The target was an AraC family transcriptional regulator from Paenibacillaceae, possibly a single domain of the protein.

Target sequence: MVGTIASDEQWQAIITNDLSYDTQFWYGVHSTKIVCRPSCRSRNPGRNGISIYDSIQLAFTQGYRPCKRCKPEAISIPQQQWIESVQLWIDEHLHEQLTLTMIAKHNHSSPYHLQRVFKQQLGISPNRYIQQQRMKEAAQLLVTTKLSVATIGECIGMNNATYFNTLFTKIMGLSPLQYRKSKCGNIQNDEGDYDD

Starting minibinder sequence: SNNGFHISDEELRILIEKVARMSPEELDELVEELAPFLSPSTARTARGMGKERTQAGYELIASLIQFTDHPGVNELFRRAMRMN

Here is the predicted structure of the unmutated complex.
């Protein structure tokens, strides 16, 4: 597929070498057939001498080769930034009934690819990440509210109170009620290491 | 002491009812005004649960107002109680 013309925002990112755009698009220099990331300092292109690609693979299919200086195909940078955006999306939707299919769809991936890359980059599965984040928020709500355990579970996307209690105890080392009691009833025992 | 938690059980019950009657726009505004006094994760939970329009969400938002002893949050409480 042919690349697109740079928007004013994309062009500004290229000429200022803006690192914050390095996972959003790539540009191909027509004269050299080299594809670069926006922050690349090796090129001084004219705006009409470049094409924009939302996927580096599209640039490859158009005959571009990757810049050896900025290494725009390096999996660690784009995958790390993509996984960070997936984490943010998950954190914003913890209260929902999440499935791997939903997460993958909203983040423009297949479930298999998401699980593989997520585990490669973070060392844990998306499901385990979700569980950990839910338990951390539950711990916060236990201390900052008087809500019942069942209501807290509902607020974090866990409607099964028995499973919530079991998982919380496994991850945090104390039941939800024991955790609340230990944090609310004791100034001298503020150890602070249970949430890390 | 728990001075910031002087909301009586009756006042909390009324606050929950007031929160439940807010329009989506009113509730979003309340949550955004409350958010600076919350941890980032709790603010996200309050935003999400506010949009769900459930009893658990109304209880959450009311409880967060109850537990924050700050003039800005106290004003949010008073404003919510005056609504209708």
């Amino acid at each position: 597929m042919v690349g697109t013309i740079a928007s004013d925002e994309q062009w500004q990112a290229i000429i200022t070498n803006d690192l914050s755009y390095d996972t959003q698009f790539w540009y191909g220099v027509h004269s050299t057939k080299i594809v670069c990331r926006p922050s690349c300092r090796s090129r001084n292109p004219g705006r009409n001498g470049i094409s924009i690609y939302d996927s580096i693979q599209l640039a490859f299919t158009q005959g571009y080769r990757p810049c050896k200086r900025c290494k725009p195909e390096a999996i660690s940078i784009p995958q790390q930034q993509w996984i960070e955006s997936v984490q943010l999306w998950i954190d914003e939707h913890l209260h929902e009934q999440l499935t791997l299919t939903m997460i993958a769809k909203h983040n423009h991936s297949s479930p298999y690819h998401l699980q593989r890359v997520f585990k490669q980059q973070l060392g844990i599965s998306p499901n385990r990440y979700i569980q950990q984040q839910r338990m951390k928020e539950a711990a916060q709500l236990l201390v900052t509210t008087k809500l019942s355990v069942a209501t807290i579970g509902e607020c974090i996307g866990m409607n099964n109170a028995t499973y919530f209690n079991t998982l919380f105890t496994k991850i945090m080392g104390l039941s939800p009620l024991q955790y609340r009691k230990s944090k609310c009833g004791n100034i001298q025992n503020d150890e602070g290491d249970y949430d890390d | 002491s728990n001075n910031g938690f002087h909301i009586s059980d009756e006042e909390l019950r009324i606050l929950i009812e007031k929160v439940a009657r807010m329009s989506p726009e009113e509730l979003d505004e309340l949550v955004e005004e409350l958010a600076p006094f919350l941890s980032p994760s709790t603010a996200r939970t309050a935003r999400g649960m506010g949009k769900e329009r459930t009893q658990a969400g109304y209880e959450l938002i009311a409880s967060l107002i109850q537990f924050t002893d700050h003039p800005g949050v106290n004003e949010l409480f008073r404003r919510a109680m005056r609504m209708n």

None of these binders was made or assayed, so every structure and every effect on binding is a prediction.

The first design combined T42S and E59M. Binder T42, in helix 3, had hydrogen-bonded to target E137, while binder E59, in helix 4, had only grazed target L147 and T151. The pair was predicted to impair binding severely, and no reliable pose emerged. Serine keeps the hydroxyl of threonine, so the missing methyl group may have mattered, but its effect could not be separated from that of E59M.

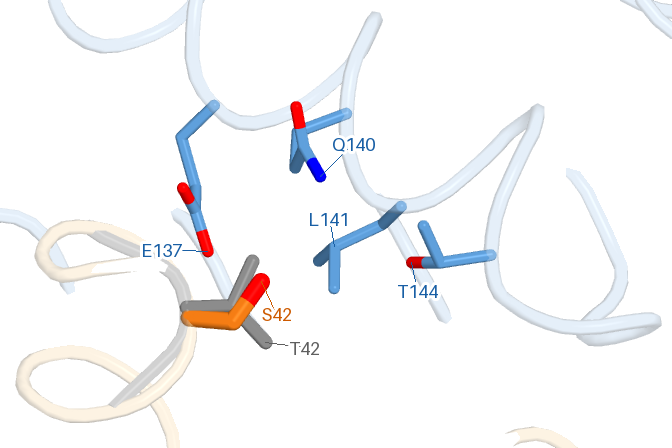
T42S near target E137, Q140, L141 and T144, with the old side chain in gray, the new one in orange and target residues in blue. Throughout, dashed lines are the polar contacts of just the one model drawn; the description keeps to bonds found in a majority of the models.

L64V shortened a helix 4 leucine that lightly brushed target T144 and T145. The replacement was predicted to destabilize the complex. Valine made no lasting contact with the target, perhaps because of its shorter reach, and its β-branched shape is also less suited to a helix.

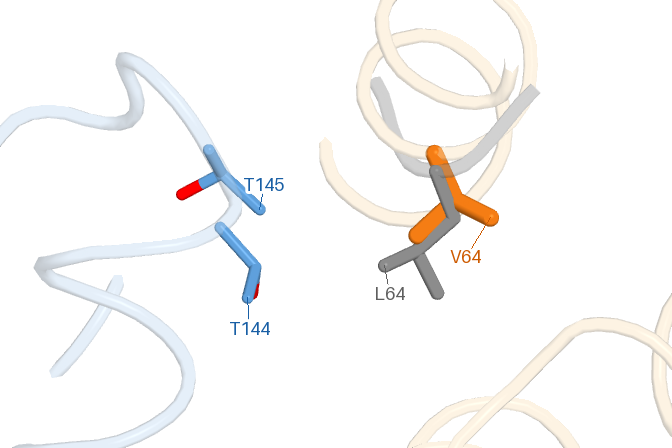
L64V beside target T144 and T145.

E52K reversed the charge of a helix 3 residue that rested against target H95, close to the negatively charged target E96. It was predicted to improve binding and became part of the baseline. Lysine retained the packing against H95, so the benefit probably came from replacing a repelling charge with a complementary one.

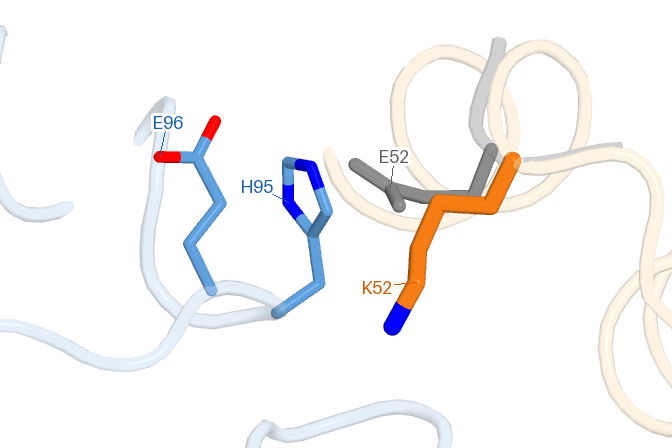
E52K with target H95 and E96.

K52H then exchanged that lysine, with its contact to target H95, for histidine. Binding was predicted to be impaired, even though the histidine both packed against H95 and hydrogen-bonded to it. Histidine is mostly uncharged at neutral pH, and a positive charge near target E96 may have been worth more than the added bond.

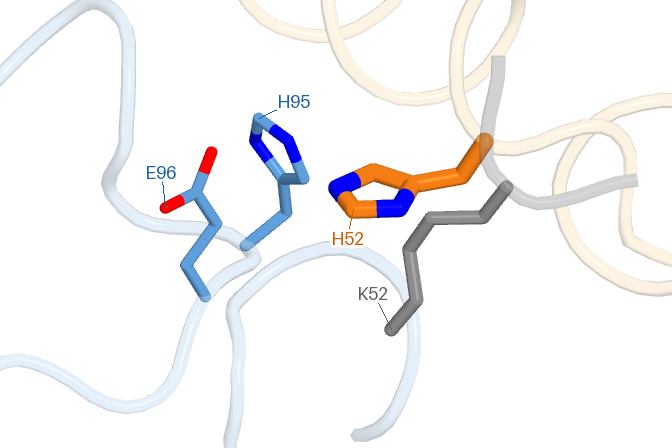
K52H with target H95 and E96.

Q55R and F67M were made together in helix 4, where binder Q55 had no persistent target contact and binder F67 lay against target T144. This design was predicted to stabilize the complex, and both replacements were carried forward. R55 remained free of the target, while M67 packed against target K146. Flexible methionine may have fitted this loop better than a rigid ring, although the added charge at position 55 could also have contributed.

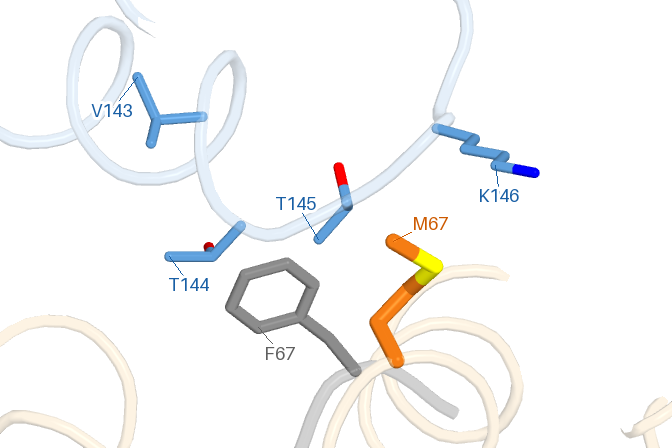
F67M alongside target V143, T144, T145 and K146.

I14E in helix 1 and E29R in helix 2 altered binder residues that had no regular contact with the target. Predicted binding was essentially unchanged, and the baseline was kept. Neither new side chain engaged the target, consistent with their positions outside the interface.

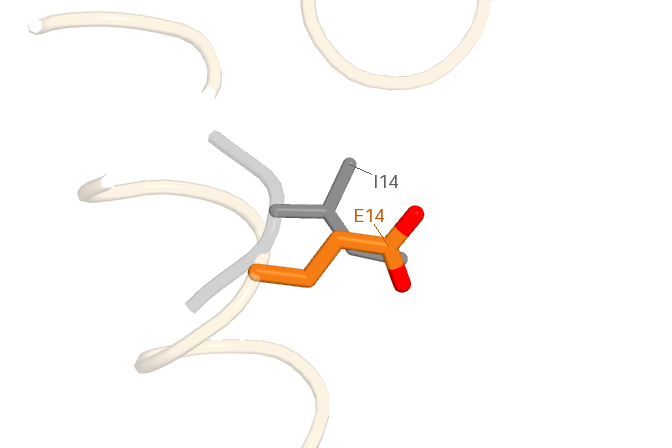
I14E, with no target residue near enough to be drawn.

The next design paired D9R with A56I. Binder D9, in helix 1, had no stable target contact in this baseline, and binder A56, in helix 4, sat against target E154. A large destabilization of the complex was predicted. R9 found no partner, whereas I56 touched target T151 as well as E154. Isoleucine may have been too bulky for a site that suited alanine, though the charge reversal at position 9 could not be excluded.

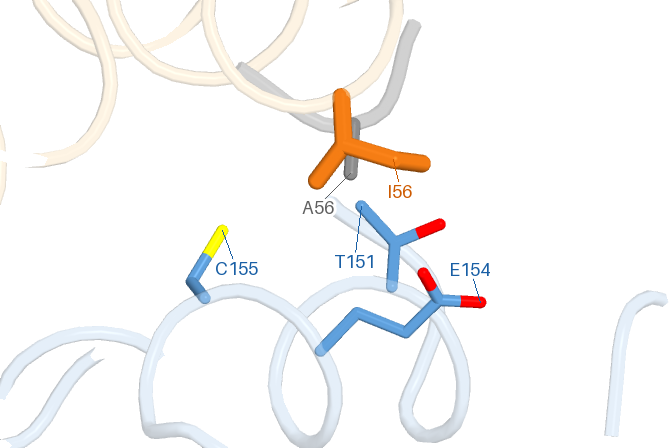
A56I among target T151, E154 and C155.

T45S and L64F changed one residue in each contacting helix. Binder T45 had hydrogen-bonded to target E137 and packed against both E137 and C155, while binder L64 now leaned on target T145. Together they were predicted to impair binding greatly, leaving no dependable model of the complex. Either the loss of threonine's methyl group or crowding by the phenyl ring could have been responsible.

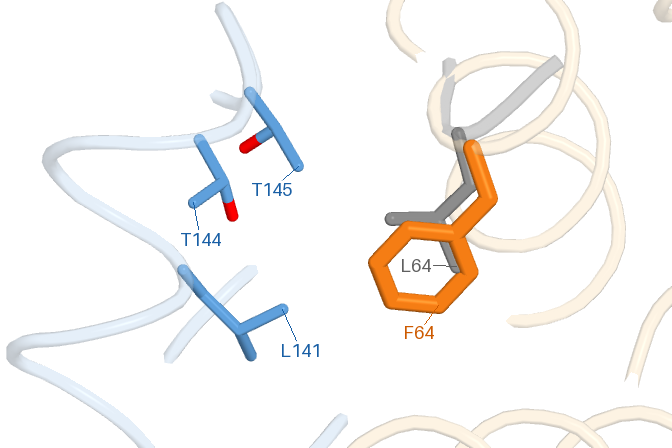
L64F near target L141, T144 and T145.

M49G and L60Q replaced two hydrophobic binder residues, M49 lying against target H95 and C155, and L60 against target L147 and C155. The design was predicted to destabilize the complex drastically and could not be placed on the target with confidence. Glycine removes a side chain and loosens a helix, and glutamine brings a polar amide to a nonpolar patch, so both plausibly eroded the packing around C155.

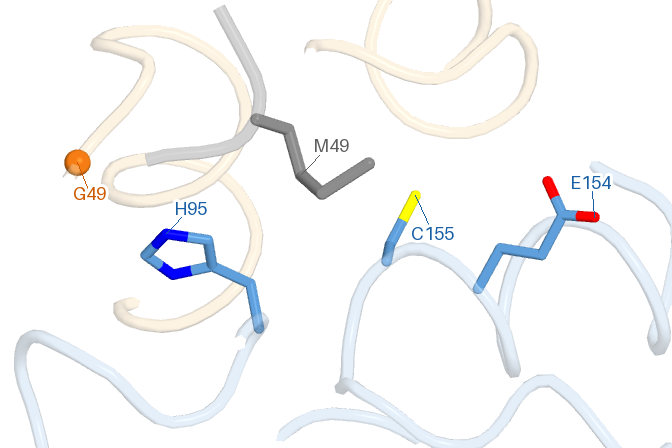
M49G, overlaid on the baseline pose, with target H95, E154 and C155.

A56R and M67Y enlarged the binder residues that touched target E154 and K146, respectively. The pair was predicted to impair binding sharply. Yet R56 formed a salt bridge with target E154 and a hydrogen bond to T151, packing against both, and Y67 spread across target T144, T145 and K146. These contacts did not explain the result, although a shortage of room at position 56 would also fit the design containing A56I.

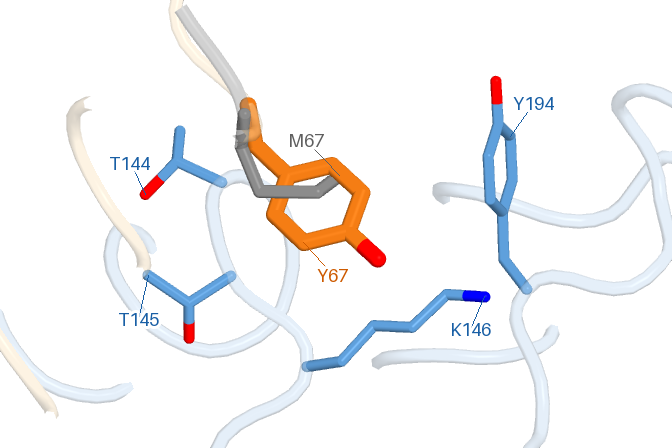
M67Y with target T144, T145, K146 and Y194.

G48Q added a side chain where the binder's helix 3 just skimmed target H95, and the accompanying L60M replaced the leucine resting on target L147 and C155. The complex was predicted to be strongly destabilized. Q48 packed against target H95 and hydrogen-bonded to it and to the backbone of target E92, while M60 kept the leucine's partners and added target L141. Binder M49, however, lost its contact with H95. Glutamine may have displaced a more valuable interaction, but L60M was not tested separately.

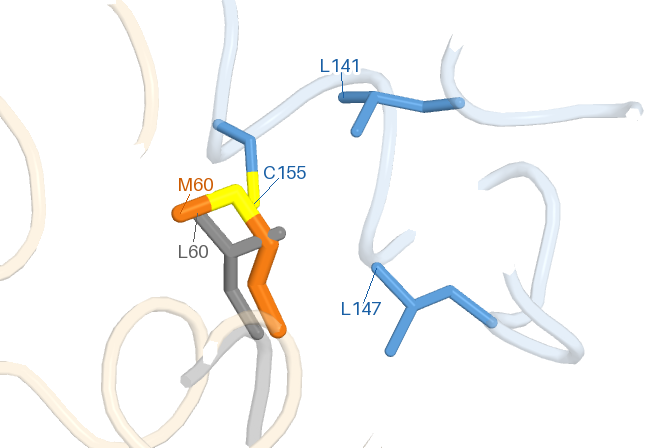
L60M among target L141, L147 and C155.

M49R put a charge in place of the methionine spanning target H95 and C155, while M67F restored the original ring at the position touching target K146. This combination was predicted to impair binding profoundly, and no credible pose was found. Because earlier designs had docked with F67, suspicion fell mainly on the arginine, whose charged end would be costly to bury near C155.

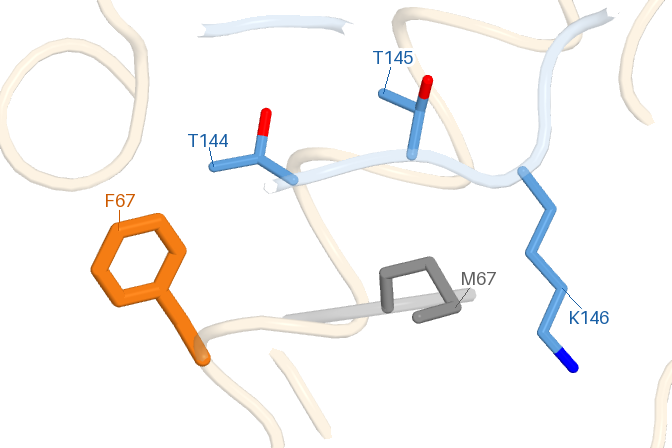
M67F, overlaid on the baseline pose, with target T144, T145 and K146.

M67E and H70E introduced acids at the methionine touching target K146 and at a binder loop residue without any consistent target contact. The predicted stability of the complex stayed about the same, and neither was retained. E67 still packed against K146, without a salt bridge, and E70 stayed clear of the target. Position 67 thus seemed able to accept a flexible polar side chain.

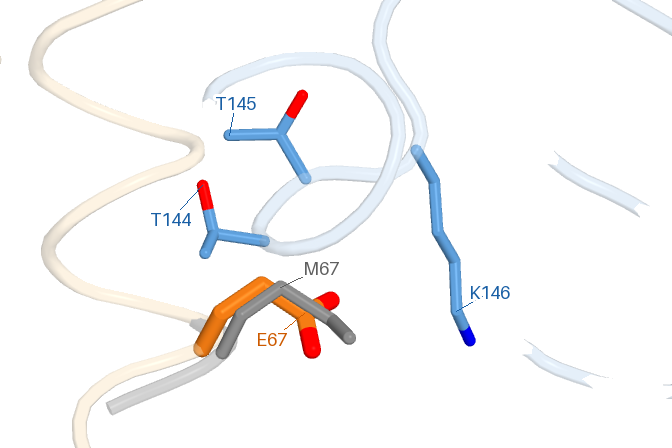
M67E beside target T144, T145 and K146.

L12T was combined with a second use of I14E, making two helix 1 positions more polar. Neither original residue had held a contact with the target. The design was predicted to improve binding and became the baseline. T12 and E14 also stayed off the target, but binder D9 gained a salt bridge with target K146, suggesting a shift in how helix 1 sat. I14E had made little difference alongside E29R, which left open whether L12T acted alone or needed its partner.

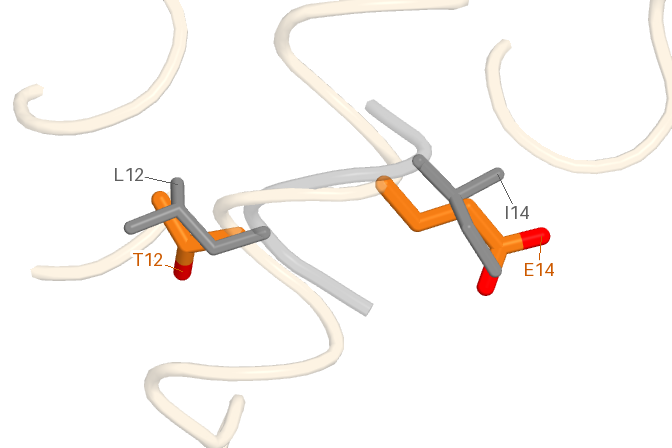
L12T and I14E, with no target residue near enough to be drawn.

D9Q neutralized the binder aspartate that now paired with target K146. On its own, this replacement was predicted to destabilize the complex. Glutamine did not engage the target, binder S63 lost its hydrogen bond to the K146 backbone, and binder L64 and M67 came away from target T145. The salt bridge therefore appeared to help hold helix 4 against this target loop.

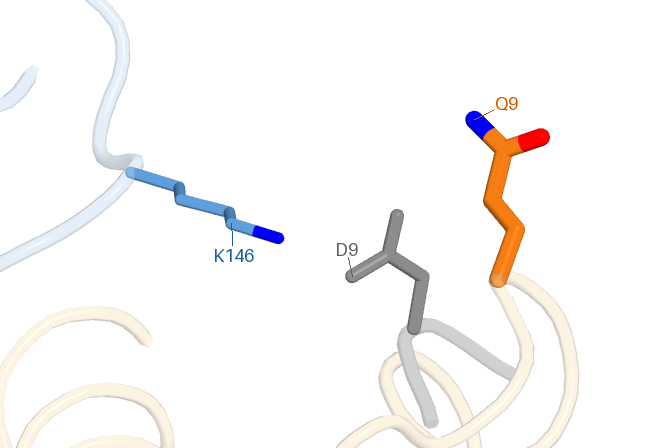
D9Q with target K146.

Q66R placed arginine at a helix 4 position that had made only glancing contact with target K146. It was predicted to impair binding. R66 brought its positive charge close to that lysine, and the salt bridge from binder D9 disappeared. The arginine probably repelled K146 and may also have competed with it for D9.

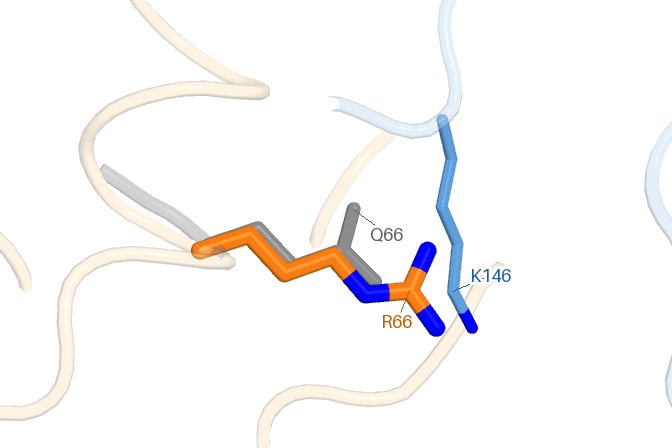
Q66R with target K146.

The best design overall carried L12T, I14E, E52K, Q55R and F67M. Its interface was modelled with confidence, and it was predicted to improve binding greatly over the starting minibinder.

Final sequence: SNNGFHISDEETRELIEKVARMSPEELDELVEELAPFLSPSTARTARGMGKKRTRAGYELIASLIQMTDHPGVNELFRRAMRMN

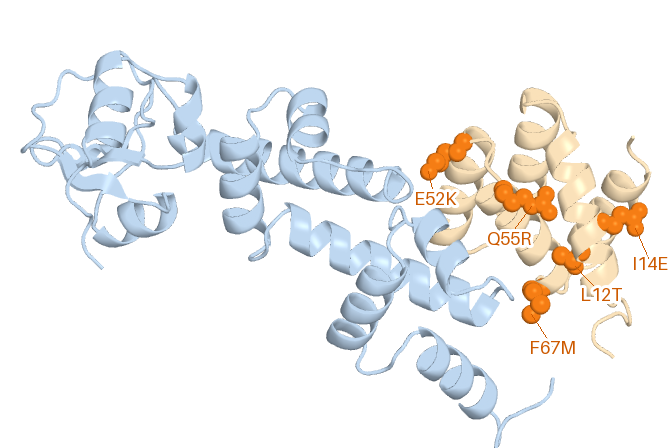
The whole final complex, with the target in pale blue, the binder in pale orange and side chains that differ from the start as orange spheres.

The predictions favored an interface carried by binder helices 3 and 4. In helix 3, the hydroxyl-bearing S41, T42 and T45 hydrogen-bonded to target E137, and R44 lay against target D91 and E92. Hydrophobic M49 and L60 covered target C155 and its neighbors H95 and L147. In helix 4, E59 hydrogen-bonded to target T151, while S63, L64 and a flexible residue at position 67 followed the target from T144 to L147, with leucine preferred over valine at 64. Complementary charges were favored at the edges, namely lysine at binder position 52 near target E96 and aspartate at position 9 opposite target K146, the latter pairing after helix 1 became more polar.

The predictions argued against an acid or histidine at binder position 52, removal of the charge at 9, and a positive charge at 66. Less certainly, since these replacements came in pairs, they favored keeping threonine at 42 and 45, small residues at 48 and 56, and methionine and leucine at 49 and 60. Added hydrogen bonds or salt bridges did not reliably improve predicted binding, and the favored changes were those that matched the target's local charge and left the central packing intact.